Questions and answers on an antibody against CD80

Q: What chemical problem does this site pose?
A: The target is CD80, an immune-cell surface protein that engages CD28 and CTLA-4. The patch in question mixes greasy and aromatic side chains with acids and a buried-looking arginine, so a binder has to cover the oily parts while answering each charge with its opposite. The binder is an antibody Fv, with a heavy chain (HC) and a light chain (LC). The structures and outcomes here are all computed, not measured, and any of them may be mistaken.

Target, CD80: VIHVTKEVKEVATLSCGYNVSVEELEQTRIYWQKDKKMVLTMMSGDLNIWPEYKNRTIFDITNNLSIMILGLRPSDEGTYECVVLKYEKGAFKREHLAEVTLSVKA

Starting antibody, the first template: VH: EVQLQQSGAELVKPGSSVKISCKTSGDSLNYRRMNWVKQSHGKSLEWIGNILPYLDYIRYNQKFKGKATLTVDKSSSTAYIQLNSLTSEDSAVYYCARFEYDLDTPPFYYFAYWGQGTTLTVSS VL: DIVMTQSPASLSASVGDTVTITCRASEFISDGLTWYQQKQGGSPQLLVYAASKLGDAVPSRFSGSGSGTQFSLKINRLQPEDFGTYYCQHGAFGRYAFGGGTKLEIK

Predicted starting complex, target first:
Amino acid sequence: VIHVTKEVKEVATLSCGYNVSVEELEQTRIYWQKDKKMVLTMMSGDLNIWPEYKNRTIFDITNNLSIMILGLRPSDEGTYECVVLKYEKGAFKREHLAEVTLSVKA
Amino acid sequence: EVQLQQSGAELVKPGSSVKISCKTSGDSLNYRRMNWVKQSHGKSLEWIGNILPYLDYIRYNQKFKGKATLTVDKSSSTAYIQLNSLTSEDSAVYYCARFEYDLDTPPFYYFAYWGQGTTLTVSS
Amino acid sequence: DIVMTQSPASLSASVGDTVTITCRASEFISDGLTWYQQKQGGSPQLLVYAASKLGDAVPSRFSGSGSGTQFSLKINRLQPEDFGTYYCQHGAFGRYAFGGGTKLEIK
């Protein structure tokens, strides 16, 4: 488990610690969740960001599938999970799981 | 609501090129694939390819490599297909289309949004 | 490449009839089969996805069934607005294929 501590109004970068090549995109699904609620999904490269995070979250495939959360709020504090699924033999299987705890100081 | 508006019908001579546009409203073009589909007169639908703008990722049906070129103008939310070295075999209706998929099953994609189609006639 | 084989190519029927259209995939696709309806002068429209799930606002007289490689679309109590062309489709992993279509004509 990785711990990140940042201050209100700063930027947090949360790494998934997993690399995906362009050639693997079609077989890959990625979910970022906070406390079991969706932050964003990537489905074969197509990106969906949930409304609470729209315009304040940047997803970077080239940087270990990281998310950057801009303009931190106290409510951003929590446990974030990155789940990577790969399609194998007729089903998506969990290939990777990363957990990052974010603390936001006033 | 996603809406796809295509450019108008084209009548062109063999050997020329044509560029068909597809403007997206109601959502950003940047983060989603735009697909192109050919429908020959009275015949089946054929997938030509798609483009995913934010990754500059383009995939072609092998049959259409060299015939079709897919591009996007992100500032105008407009996707394009250019067709080169036209012959009568290229006469068809061309559609742009956007995917959806079912999260509960393997990643099956279906075309949920379609443009109105652009008729291309290549006459000798 | 995956091949979707659709039959019949054309079908004549009367209002009130029940008709069945079939689609066969050249490989196992689980329930990854989509049906479209295309009316004259229009673009294709989603009818059924995931083999059996109805699209939004699609009448319940339409039903899809099948899995694996064999699929069917059934239309009960045909209405005048149901005449047109029907296509099956599979799409995954850069392979997006349509059946040859079934033209449903009024008798």
């Amino acid at each position: 488990v990785i711990h990140v501590t940042k201050e209100v109004k700063e930027v947090a970068t949360l790494s998934c610690g997993y690399n995906v090549s362009v050639e693997e995109l079609e077989q890959t699904r990625i979910y970022w969740q906070k406390d079991k609620k969706m932050v964003l999904t990537m489905m074969s490269g197509d990106l969906n960001i949930w409304p609470e995070y729209k315009n304040r979250t940047i997803f970077d495939i080239t940087n270990n599938l990281s998310i950057m959360i801009l303009g931190l709020r106290p409510s951003d504090e929590g446990t974030y999970e990155c789940v990577v699924l790969k399609y194998e033999k007729g089903a998506f299987k969990r290939e990777h799981l990363a957990e990052v705890t974010l603390s936001v100081k006033a | 609501e996603v809406q796809l508006q295509q450019s108008g019908a084209e009548l062109v001579k063999p050997g020329s090129s044509v560029k068909i546009s597809c403007k997206t409203s109601g959502d950003s073009l940047n983060y989603r694939r735009m697909n192109w589909v050919k429908q020959s007169h009275g015949k089946s639908l054929e997938w030509i390819g798609n483009i995913l703008p934010y990754l500059d990722y383009i995939r072609y049906n092998q049959k259409f490599k060299g015939k079709a070129t897919l591009t996007v103008d992100k500032s105008s939310s407009t996707a394009y297909i250019q067709l080169n070295s036209l012959t009568s075999e290229d006469s068809a209706v061309y559609y742009c289309a956007r995917f959806e998929y079912d999260l509960d099953t393997p990643p099956f994609y279906y075309f949920a949004y379609w443009g109105q189609g652009t008729t291309l006639t290549v006459s000798s | 490449d995956i091949v979707m084989t659709q039959s019949p190519a054309s079908l004549s029927a009367s209002v009130g009839d029940t008709v069945t259209i079939t689609c066969r995939a050249s490989e196992f696709i689980s329930d990854g089969l989509t049906w479209y309806q295309q009316k004259q002068g229009g673009s294709p429209q989603l009818l059924v996805y995931a083999a059996s799930k109805l699209g939004d606002a699609v009448p319940s007289r339409f039903s899809g069934s099948g899995s694996g490689t064999q699929f069917s679309l059934k239309i009960n109590r045909l209405q005048p607005e149901d005449f047109g062309t029907y296509y099956c489709q599979h799409g995954a992993f850069g392979r997006y294929a349509f059946g040859g279509g079934t033209k449903l004509e009024i008798k």

Q: How are the residues named?
A: Numbers run sequentially along each chain. Binder residues carry HC or LC; the others belong to CD80. On the target, Glu26 and Asp46 are the acids, Arg29 is the base, and Leu47, Met43, Tyr87 and Phe92 offer greasy or aromatic surface. Each mutant is compared with the template, the best design so far.

Q: Does the HC Y31K, T105K variant hold on to the target more tightly?
A: Seemingly not; its grip is predicted to loosen, so the template stays. In CDR-H1, HC Tyr31 packs on CD80 Leu47 and pairs with it backbone to backbone. In CDR-H3, HC Thr105 only grazes Arg29. Neither new lysine is placed with confidence. A likely reason is that a charged lysine suits greasy Leu47 poorly, but the two swaps are not separated.

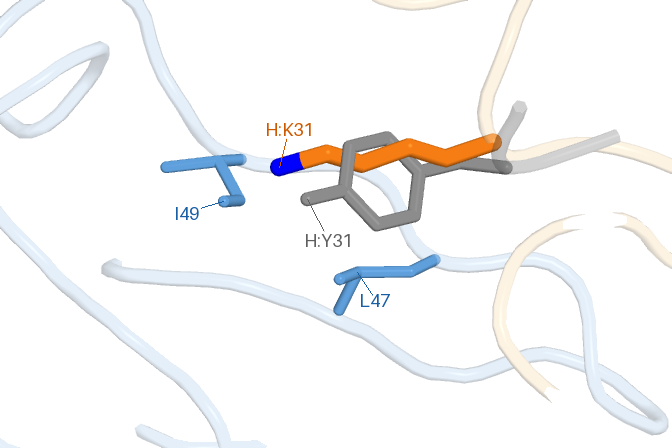
HC Y31K, with the old side chain in gray, the new one in orange and CD80 residues Leu47 and Ile49 in blue. Throughout, dashed lines are the polar contacts of just the one model drawn; the text goes by what most predictions agree on, which may be fewer bonds.

Q: I hope you don't mind my asking, but does HC R32A with Y57F reduce how well the binder holds onto the target?
A: Yes, the hold is predicted to be greatly reduced, and neither swap is kept. HC Arg32, in CDR-H1, packs on CD80 Asp46 and hydrogen-bonds to Asn48. HC Tyr57, in CDR-H2, packs on Val22. Neither replacement has a reliable modelled position. Alanine has no charge or polar group to offer Asp46 and Asn48, which may explain part of the loss.

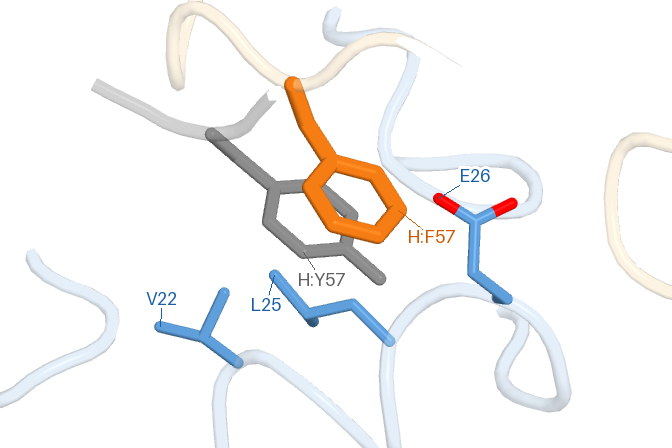
HC Y57F beside CD80 residues Val22, Leu25 and Glu26.

Q: Could you give me your best estimate of whether HC L103I with P106L strengthens, weakens or preserves binding to the target?
A: Weakens, by this computed estimate, and the template is unchanged. Both positions are in CDR-H3. HC Ile103 keeps the packing on CD80 Met43 and adds a backbone hydrogen bond to Arg29. HC Leu106 gives up the proline's packing on Tyr87 for faint touches on Arg29, Tyr87, Gly90 and Ala91. HC Tyr54 and HC Leu55 even gain packing, on Met42 and Val22. The contacts do not clearly explain the result.

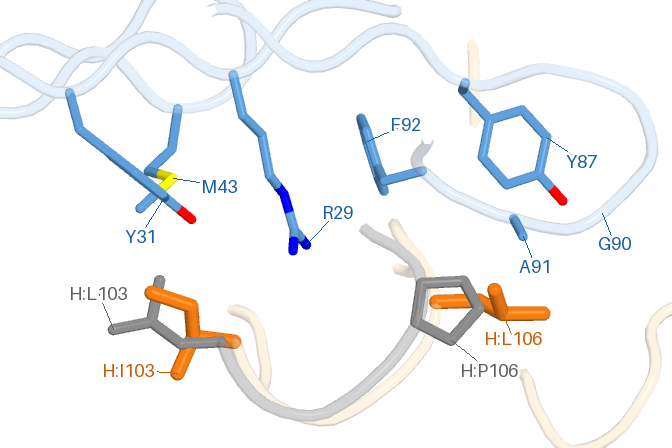
HC L103I and P106L near CD80 residues Arg29, Tyr31, Met43, Tyr87, Gly90, Ala91 and Phe92.

Q: How would you characterise the impact of HC L55I with R59D on the modelled bound state?
A: The bound state is predicted to be destabilised, so both swaps are dropped. In CDR-H2, HC Arg59 forms a salt bridge with CD80 Glu26; the aspartate puts a second negative charge close to that acid. Repulsion there is a plausible reason. HC Leu55 packs on Ile61, while isoleucine makes only light contact with Val22, Leu25 and Ile61. LC Phe93 gains packing on Phe92, with no visible benefit.

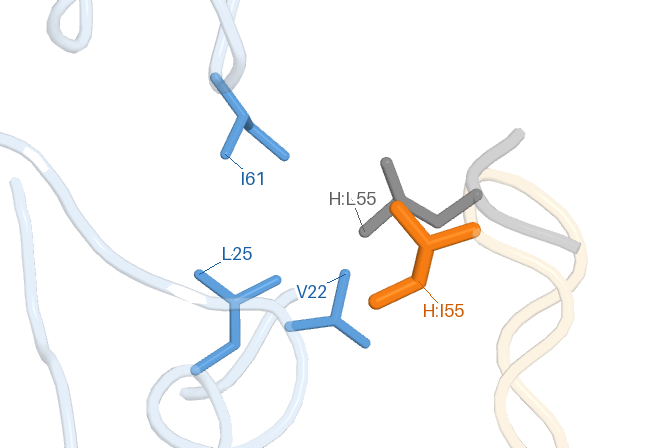
HC L55I beside CD80 residues Val22, Leu25 and Ile61.

Q: Does the HC R32K, Y54F variant hold on to the target more tightly?
A: Seemingly not; its grip is expected to loosen, and the template stands. HC Lys32 keeps the arginine's packing on CD80 Asp46 and its hydrogen bond to Asn48. The visible change is in CDR-H2: HC Tyr54 hydrogen-bonds to the backbone of Gly45 and packs on Ile61, whereas phenylalanine packs on Met42 instead. The missing hydroxyl probably matters, though the swaps came together.

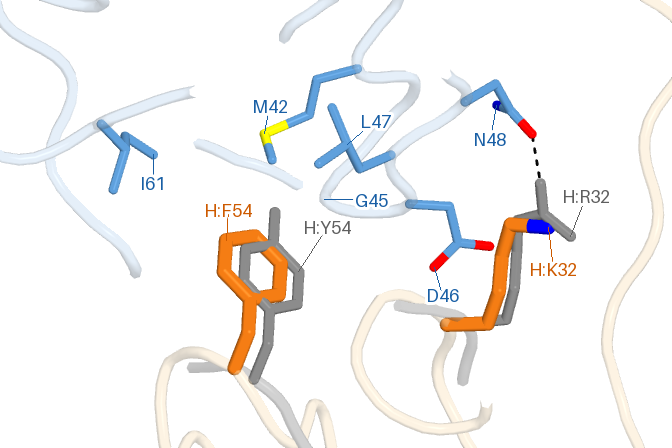
HC R32K and Y54F near CD80 residues Met42, Gly45, Asp46, Leu47, Asn48 and Ile61.

Q: I hope you don't mind my asking, but does HC R33S with Y54M reduce how well the binder holds onto the target?
A: Yes, the hold is predicted to be reduced, and the template is kept. HC Arg33, in CDR-H1, bridges both CD80 acids, Glu26 and Asp46, and its side chain reaches the backbone of Ser44. Serine keeps only hydrogen bonds to Asp46. HC Met54 loses the Gly45 and Ile61 contacts and packs on Met42 and Leu47. The whole pose also shifts, rearranging CDR-H3. Serine's lack of charge is a reasonable suspect, not an isolated cause.

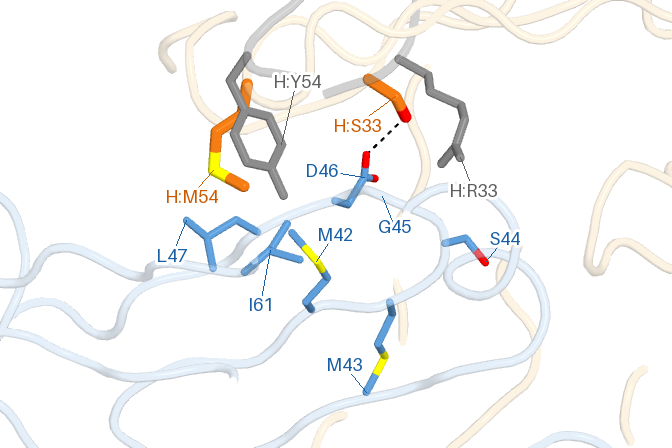
HC R33S and Y54M around CD80 residues Met42, Met43, Ser44, Gly45, Asp46, Leu47 and Ile61.

Q: Could you give me your best estimate of whether HC L52R with Y57F strengthens, weakens or preserves binding to the target?
A: Weakens, by this predicted estimate, so neither swap carries forward. In CDR-H2, HC Arg52 trades the leucine's packing on CD80 Gly45 for a salt bridge with Glu26, and HC Arg59 gains one with Glu23. HC Phe57 still packs on Val22. HC Tyr54 moves its hydrogen bond from the backbone of Gly45 to that of Phe59. Added salt bridges would suggest a gain, so the contacts leave this result unexplained.

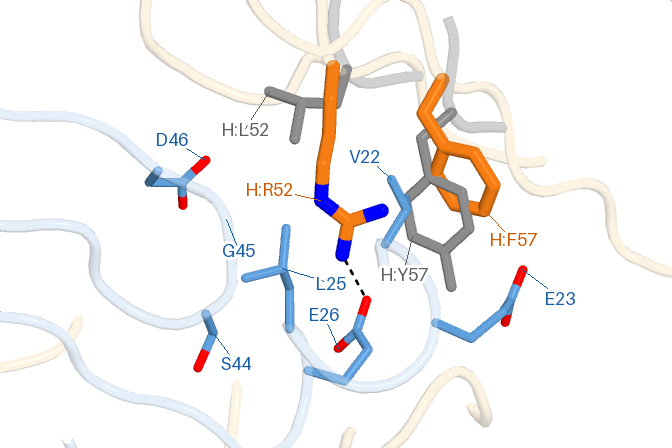
HC Y57F and L52R near CD80 residues Val22, Glu23, Leu25, Glu26, Ser44, Gly45 and Asp46.

Q: How would you characterise the impact of HC P107G with Y109E on the modelled bound state?
A: The bound state is predicted to be stabilised, and this mutant becomes the template. Both swaps are in CDR-H3. HC Pro107 packs on CD80 Tyr87 and Phe92; glycine gives that up for a backbone hydrogen bond to Arg29. HC Glu109 keeps the tyrosine's hydrogen bond to Ser44 and adds a salt bridge with Arg29. Nearby, HC Tyr101 gains a hydrogen bond to Asp46. Opposite charges meeting at Arg29 are a likely help, but the swaps share the credit.

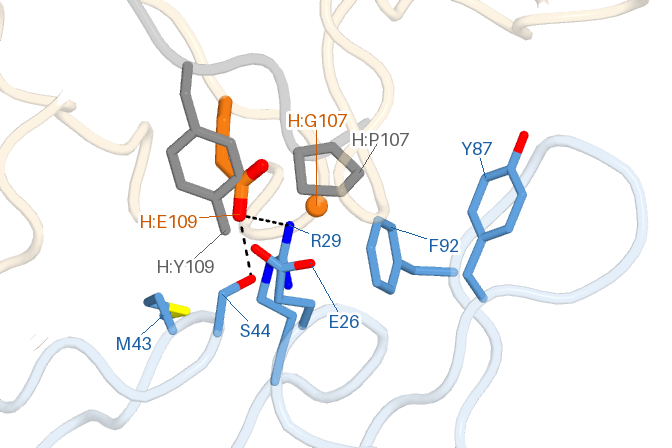
HC P107G and Y109E beside CD80 residues Glu26, Arg29, Met43, Ser44, Tyr87 and Phe92.

Q: Does the HC Y101I, LC F93L variant hold on to the target more tightly?
A: Seemingly not; its predicted grip stays similar, and the template is retained. In CDR-H3, HC Tyr101 packs on CD80 Met43 and Asp46 and hydrogen-bonds to Asp46 and the backbone of Met43; isoleucine keeps only the Met43 packing. In CDR-L3, LC Leu93 still packs on Gln27 and Tyr87 but leaves Glu26. HC Glu109 also loses its bridge to Arg29. So many losses with so little effect are not explained by the contacts.

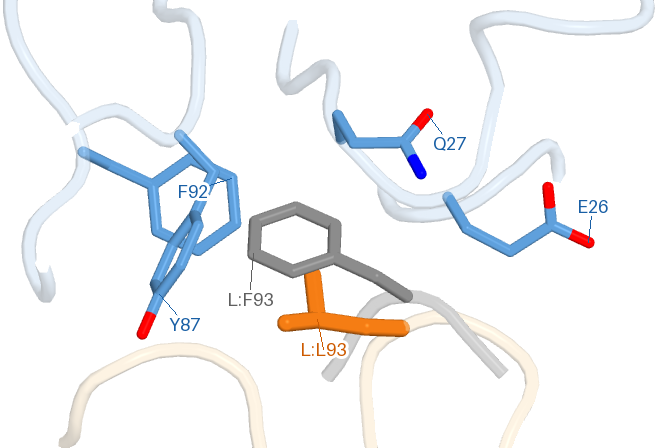
LC F93L near CD80 residues Glu26, Gln27, Tyr87 and Phe92.

Q: I hope you don't mind my asking, but does HC G107M with E109H reduce how well the binder holds onto the target?
A: Yes, the hold is predicted to be reduced, and the template keeps its glycine and glutamate. HC Met107 packs on CD80 Tyr87 but loses the backbone hydrogen bond to Arg29. HC His109 keeps the hydrogen bond to Ser44 and loses the salt bridge with Arg29. Histidine brings no negative charge to that arginine, a likely part of the cost.

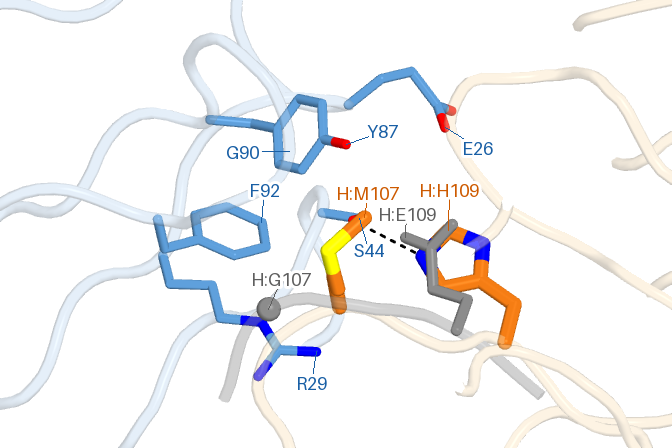
HC G107M and E109H beside CD80 residues Glu26, Arg29, Ser44, Tyr87, Gly90 and Phe92.

Q: Could you give me your best estimate of whether HC Y54R with Y101F strengthens, weakens or preserves binding to the target?
A: Weakens, and by a wide margin, in this computed estimate; the template stays. HC Arg54 loses the hydrogen bond to the backbone of CD80 Gly45 and packs on Leu47. HC Phe101 keeps the Met43 packing but drops the tyrosine's hydrogen bonds and its contact with Asp46. HC Ile101 lost the same contacts in an earlier mutant that came out level, so suspicion leans towards a charged arginine against greasy Leu47, without proof.

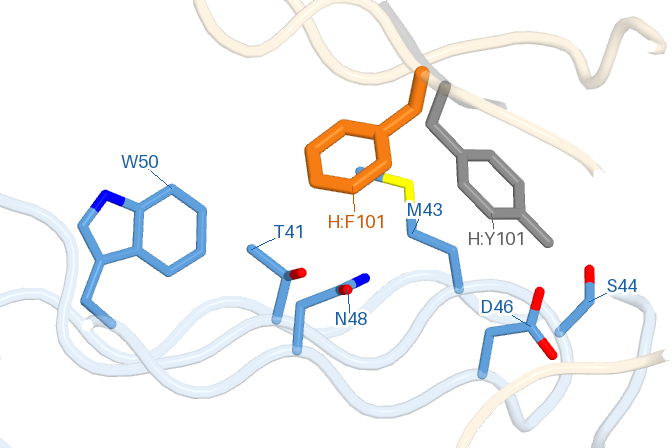
HC Y101F near CD80 residues Thr41, Met43, Ser44, Asp46, Asn48 and Trp50.

Q: How would you characterise the impact of HC G107S with F108V on the modelled bound state?
A: The bound state is predicted to be essentially unaltered, and the swaps are not adopted. In CDR-H3, HC Ser107 packs on CD80 Phe92 but loses the glycine's backbone hydrogen bond to Arg29. HC Val108 makes no lasting contact, where phenylalanine packs on Tyr87. HC Glu109 loses its bridge to Arg29 as well, and HC Leu103 its packing on Trp50. The contacts suggest a loss that the prediction does not show.

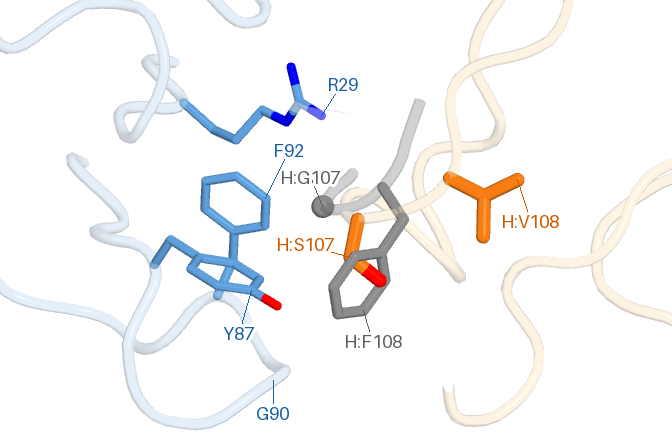
HC G107S and F108V beside CD80 residues Arg29, Tyr87, Gly90 and Phe92.

Q: Does the LC G32F, F93P variant hold on to the target more tightly?
A: Seemingly yes, by prediction, and both swaps enter the template. In CDR-L1, LC Gly32 has no lasting contact, while phenylalanine packs on CD80 Tyr87 and Phe92. In CDR-L3, LC Pro93 keeps the packing on Glu26, Gln27 and Tyr87 and adds Phe92. LC Ala92 and LC Tyr96 gain contacts with Tyr87 and Glu26, while HC Glu109 loses its hydrogen bond to Ser44. A new aromatic ring against aromatic surface is a sensible reason, though the pair is unseparated.

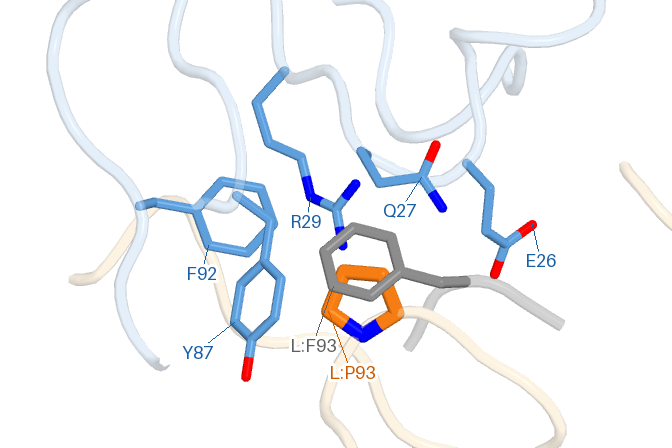
LC F93P near CD80 residues Glu26, Gln27, Arg29, Tyr87 and Phe92.

Q: I hope you don't mind my asking, but does HC L52F with LC S30F reduce how well the binder holds onto the target?
A: Yes, the hold is predicted to be greatly reduced, so the template is untouched. In CDR-H2, HC Phe52 keeps the packing on CD80 Gly45 and adds Glu26. In CDR-L1, LC Phe30 packs on Lys89 and Gly90, where serine only brushes Gly90. HC Arg32 loses its hydrogen bond to the backbone of Leu47. Two bulky rings may fit badly, but the contacts do not show why the loss is so large.

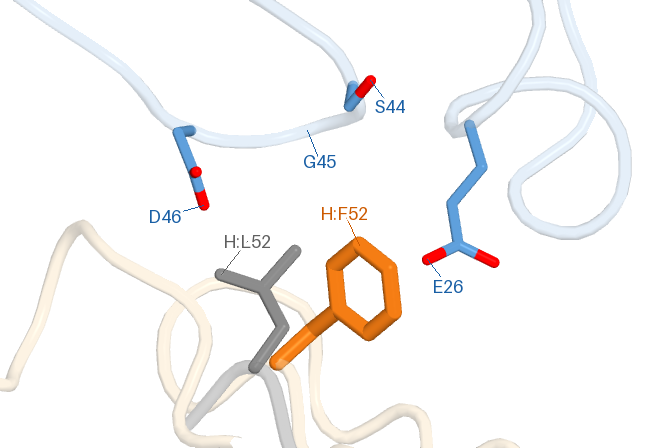
HC L52F beside CD80 residues Glu26, Ser44, Gly45 and Asp46.

Q: Could you give me your best estimate of whether HC R32Q with LC P93F strengthens, weakens or preserves binding to the target?
A: Weakens, by this predicted estimate, and the template remains. HC Gln32 keeps the arginine's contacts with CD80 Asp46, Leu47 and Asn48. LC Phe93 holds only Tyr87, losing Glu26, Gln27 and Phe92. Around it, LC Phe32 leaves Phe92 and LC Ala92 leaves Tyr87, while HC Arg33 loses its bridge to Glu26. Phenylalanine's extra bulk may crowd LC Phe32, but glutamine's missing charge could also count.

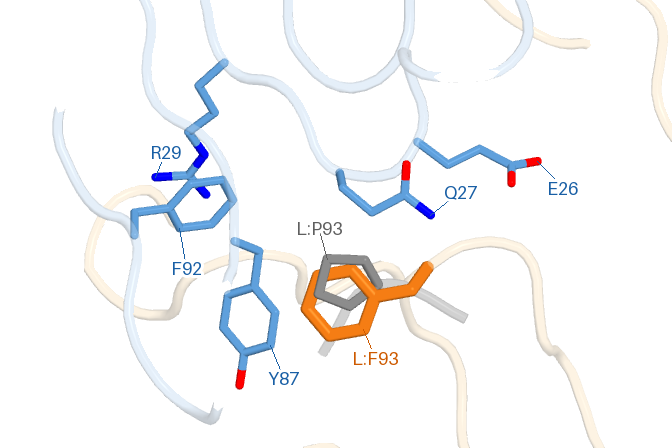
LC P93F near CD80 residues Glu26, Gln27, Arg29, Tyr87 and Phe92.

Q: How would you characterise the impact of HC Y54W with P106D on the modelled bound state?
A: The bound state is predicted to be stabilised, and this mutant becomes the template. In CDR-H2, HC Trp54 keeps the hydrogen bond to the backbone of CD80 Gly45 and adds packing on Leu47 and Phe59. In CDR-H3, HC Asp106 replaces a backbone hydrogen bond to Tyr31 with packing on Leu85 and Phe92. HC Asn50 gains a hydrogen bond to Glu26, while HC Arg32 loses the one to Asn48. Tryptophan's larger greasy ring is a likely help; the aspartate's share is unclear.

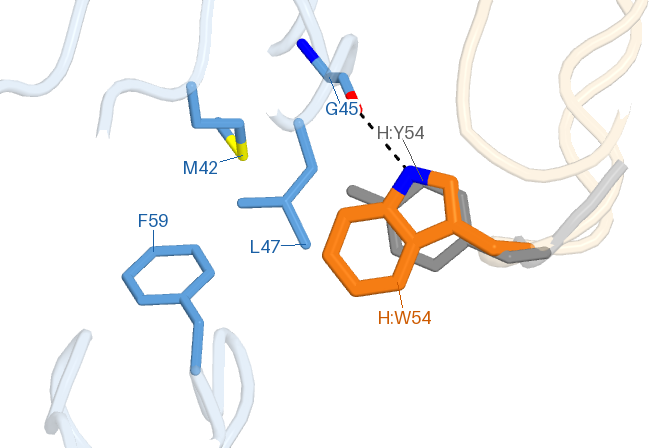
HC Y54W beside CD80 residues Met42, Gly45, Leu47 and Phe59.

Q: Which design ends up best?
A: The last mutant does, carrying HC Y54W, P106D, P107G and Y109E with LC G32F and F93P. It is predicted to bind far better than the starting antibody.

Final antibody: VH: EVQLQQSGAELVKPGSSVKISCKTSGDSLNYRRMNWVKQSHGKSLEWIGNILPWLDYIRYNQKFKGKATLTVDKSSSTAYIQLNSLTSEDSAVYYCARFEYDLDTDGFEYFAYWGQGTTLTVSS VL: DIVMTQSPASLSASVGDTVTITCRASEFISDFLTWYQQKQGGSPQLLVYAASKLGDAVPSRFSGSGSGTQFSLKINRLQPEDFGTYYCQHGAPGRYAFGGGTKLEIK

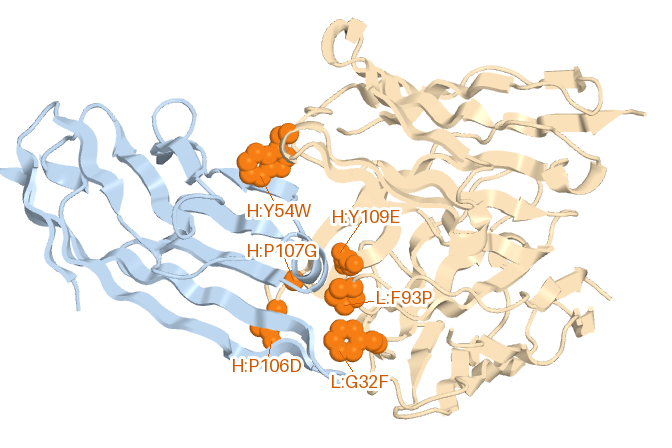
The whole final complex, with CD80 in pale blue, the binder in pale orange and the side chains that differ from the start as orange spheres.

Q: What does this target want from a binder?
A: The predictions favor positive charge facing the CD80 acids. HC Arg33 and HC Arg59 answer Glu26, and HC Arg33 also answers Asp46; their replacements by serine and aspartate both fared worse. HC Arg32 is best left alone too, since alanine, lysine and glutamine all did worse, each alongside another swap.

At HC 54 they favor an aromatic side chain that can also hydrogen-bond to the backbone of Gly45. Tyrosine does this and tryptophan adds greasy cover, while phenylalanine, methionine and arginine all came with losses. HC Tyr31 and HC Tyr57 are also worth keeping, and HC Leu52 did poorly as either arginine or phenylalanine.

Near Arg29, the favored pairing is HC Gly107 with an acid at HC 109. The salt bridge is not the whole story, since two mutants lost it and came out level. Against Tyr87 and Phe92, the favored pair is LC Phe32 with compact LC Pro93. HC 101 stays uncertain: isoleucine came out level, phenylalanine far worse, each with a partner swap.

What to avoid, on these predictions, is an acid near Glu26, a lysine in place of HC Tyr31, and added bulk at HC 52 and LC 30 together. A longer list of contacts is no guarantee either: several mutants gained some and still fared worse.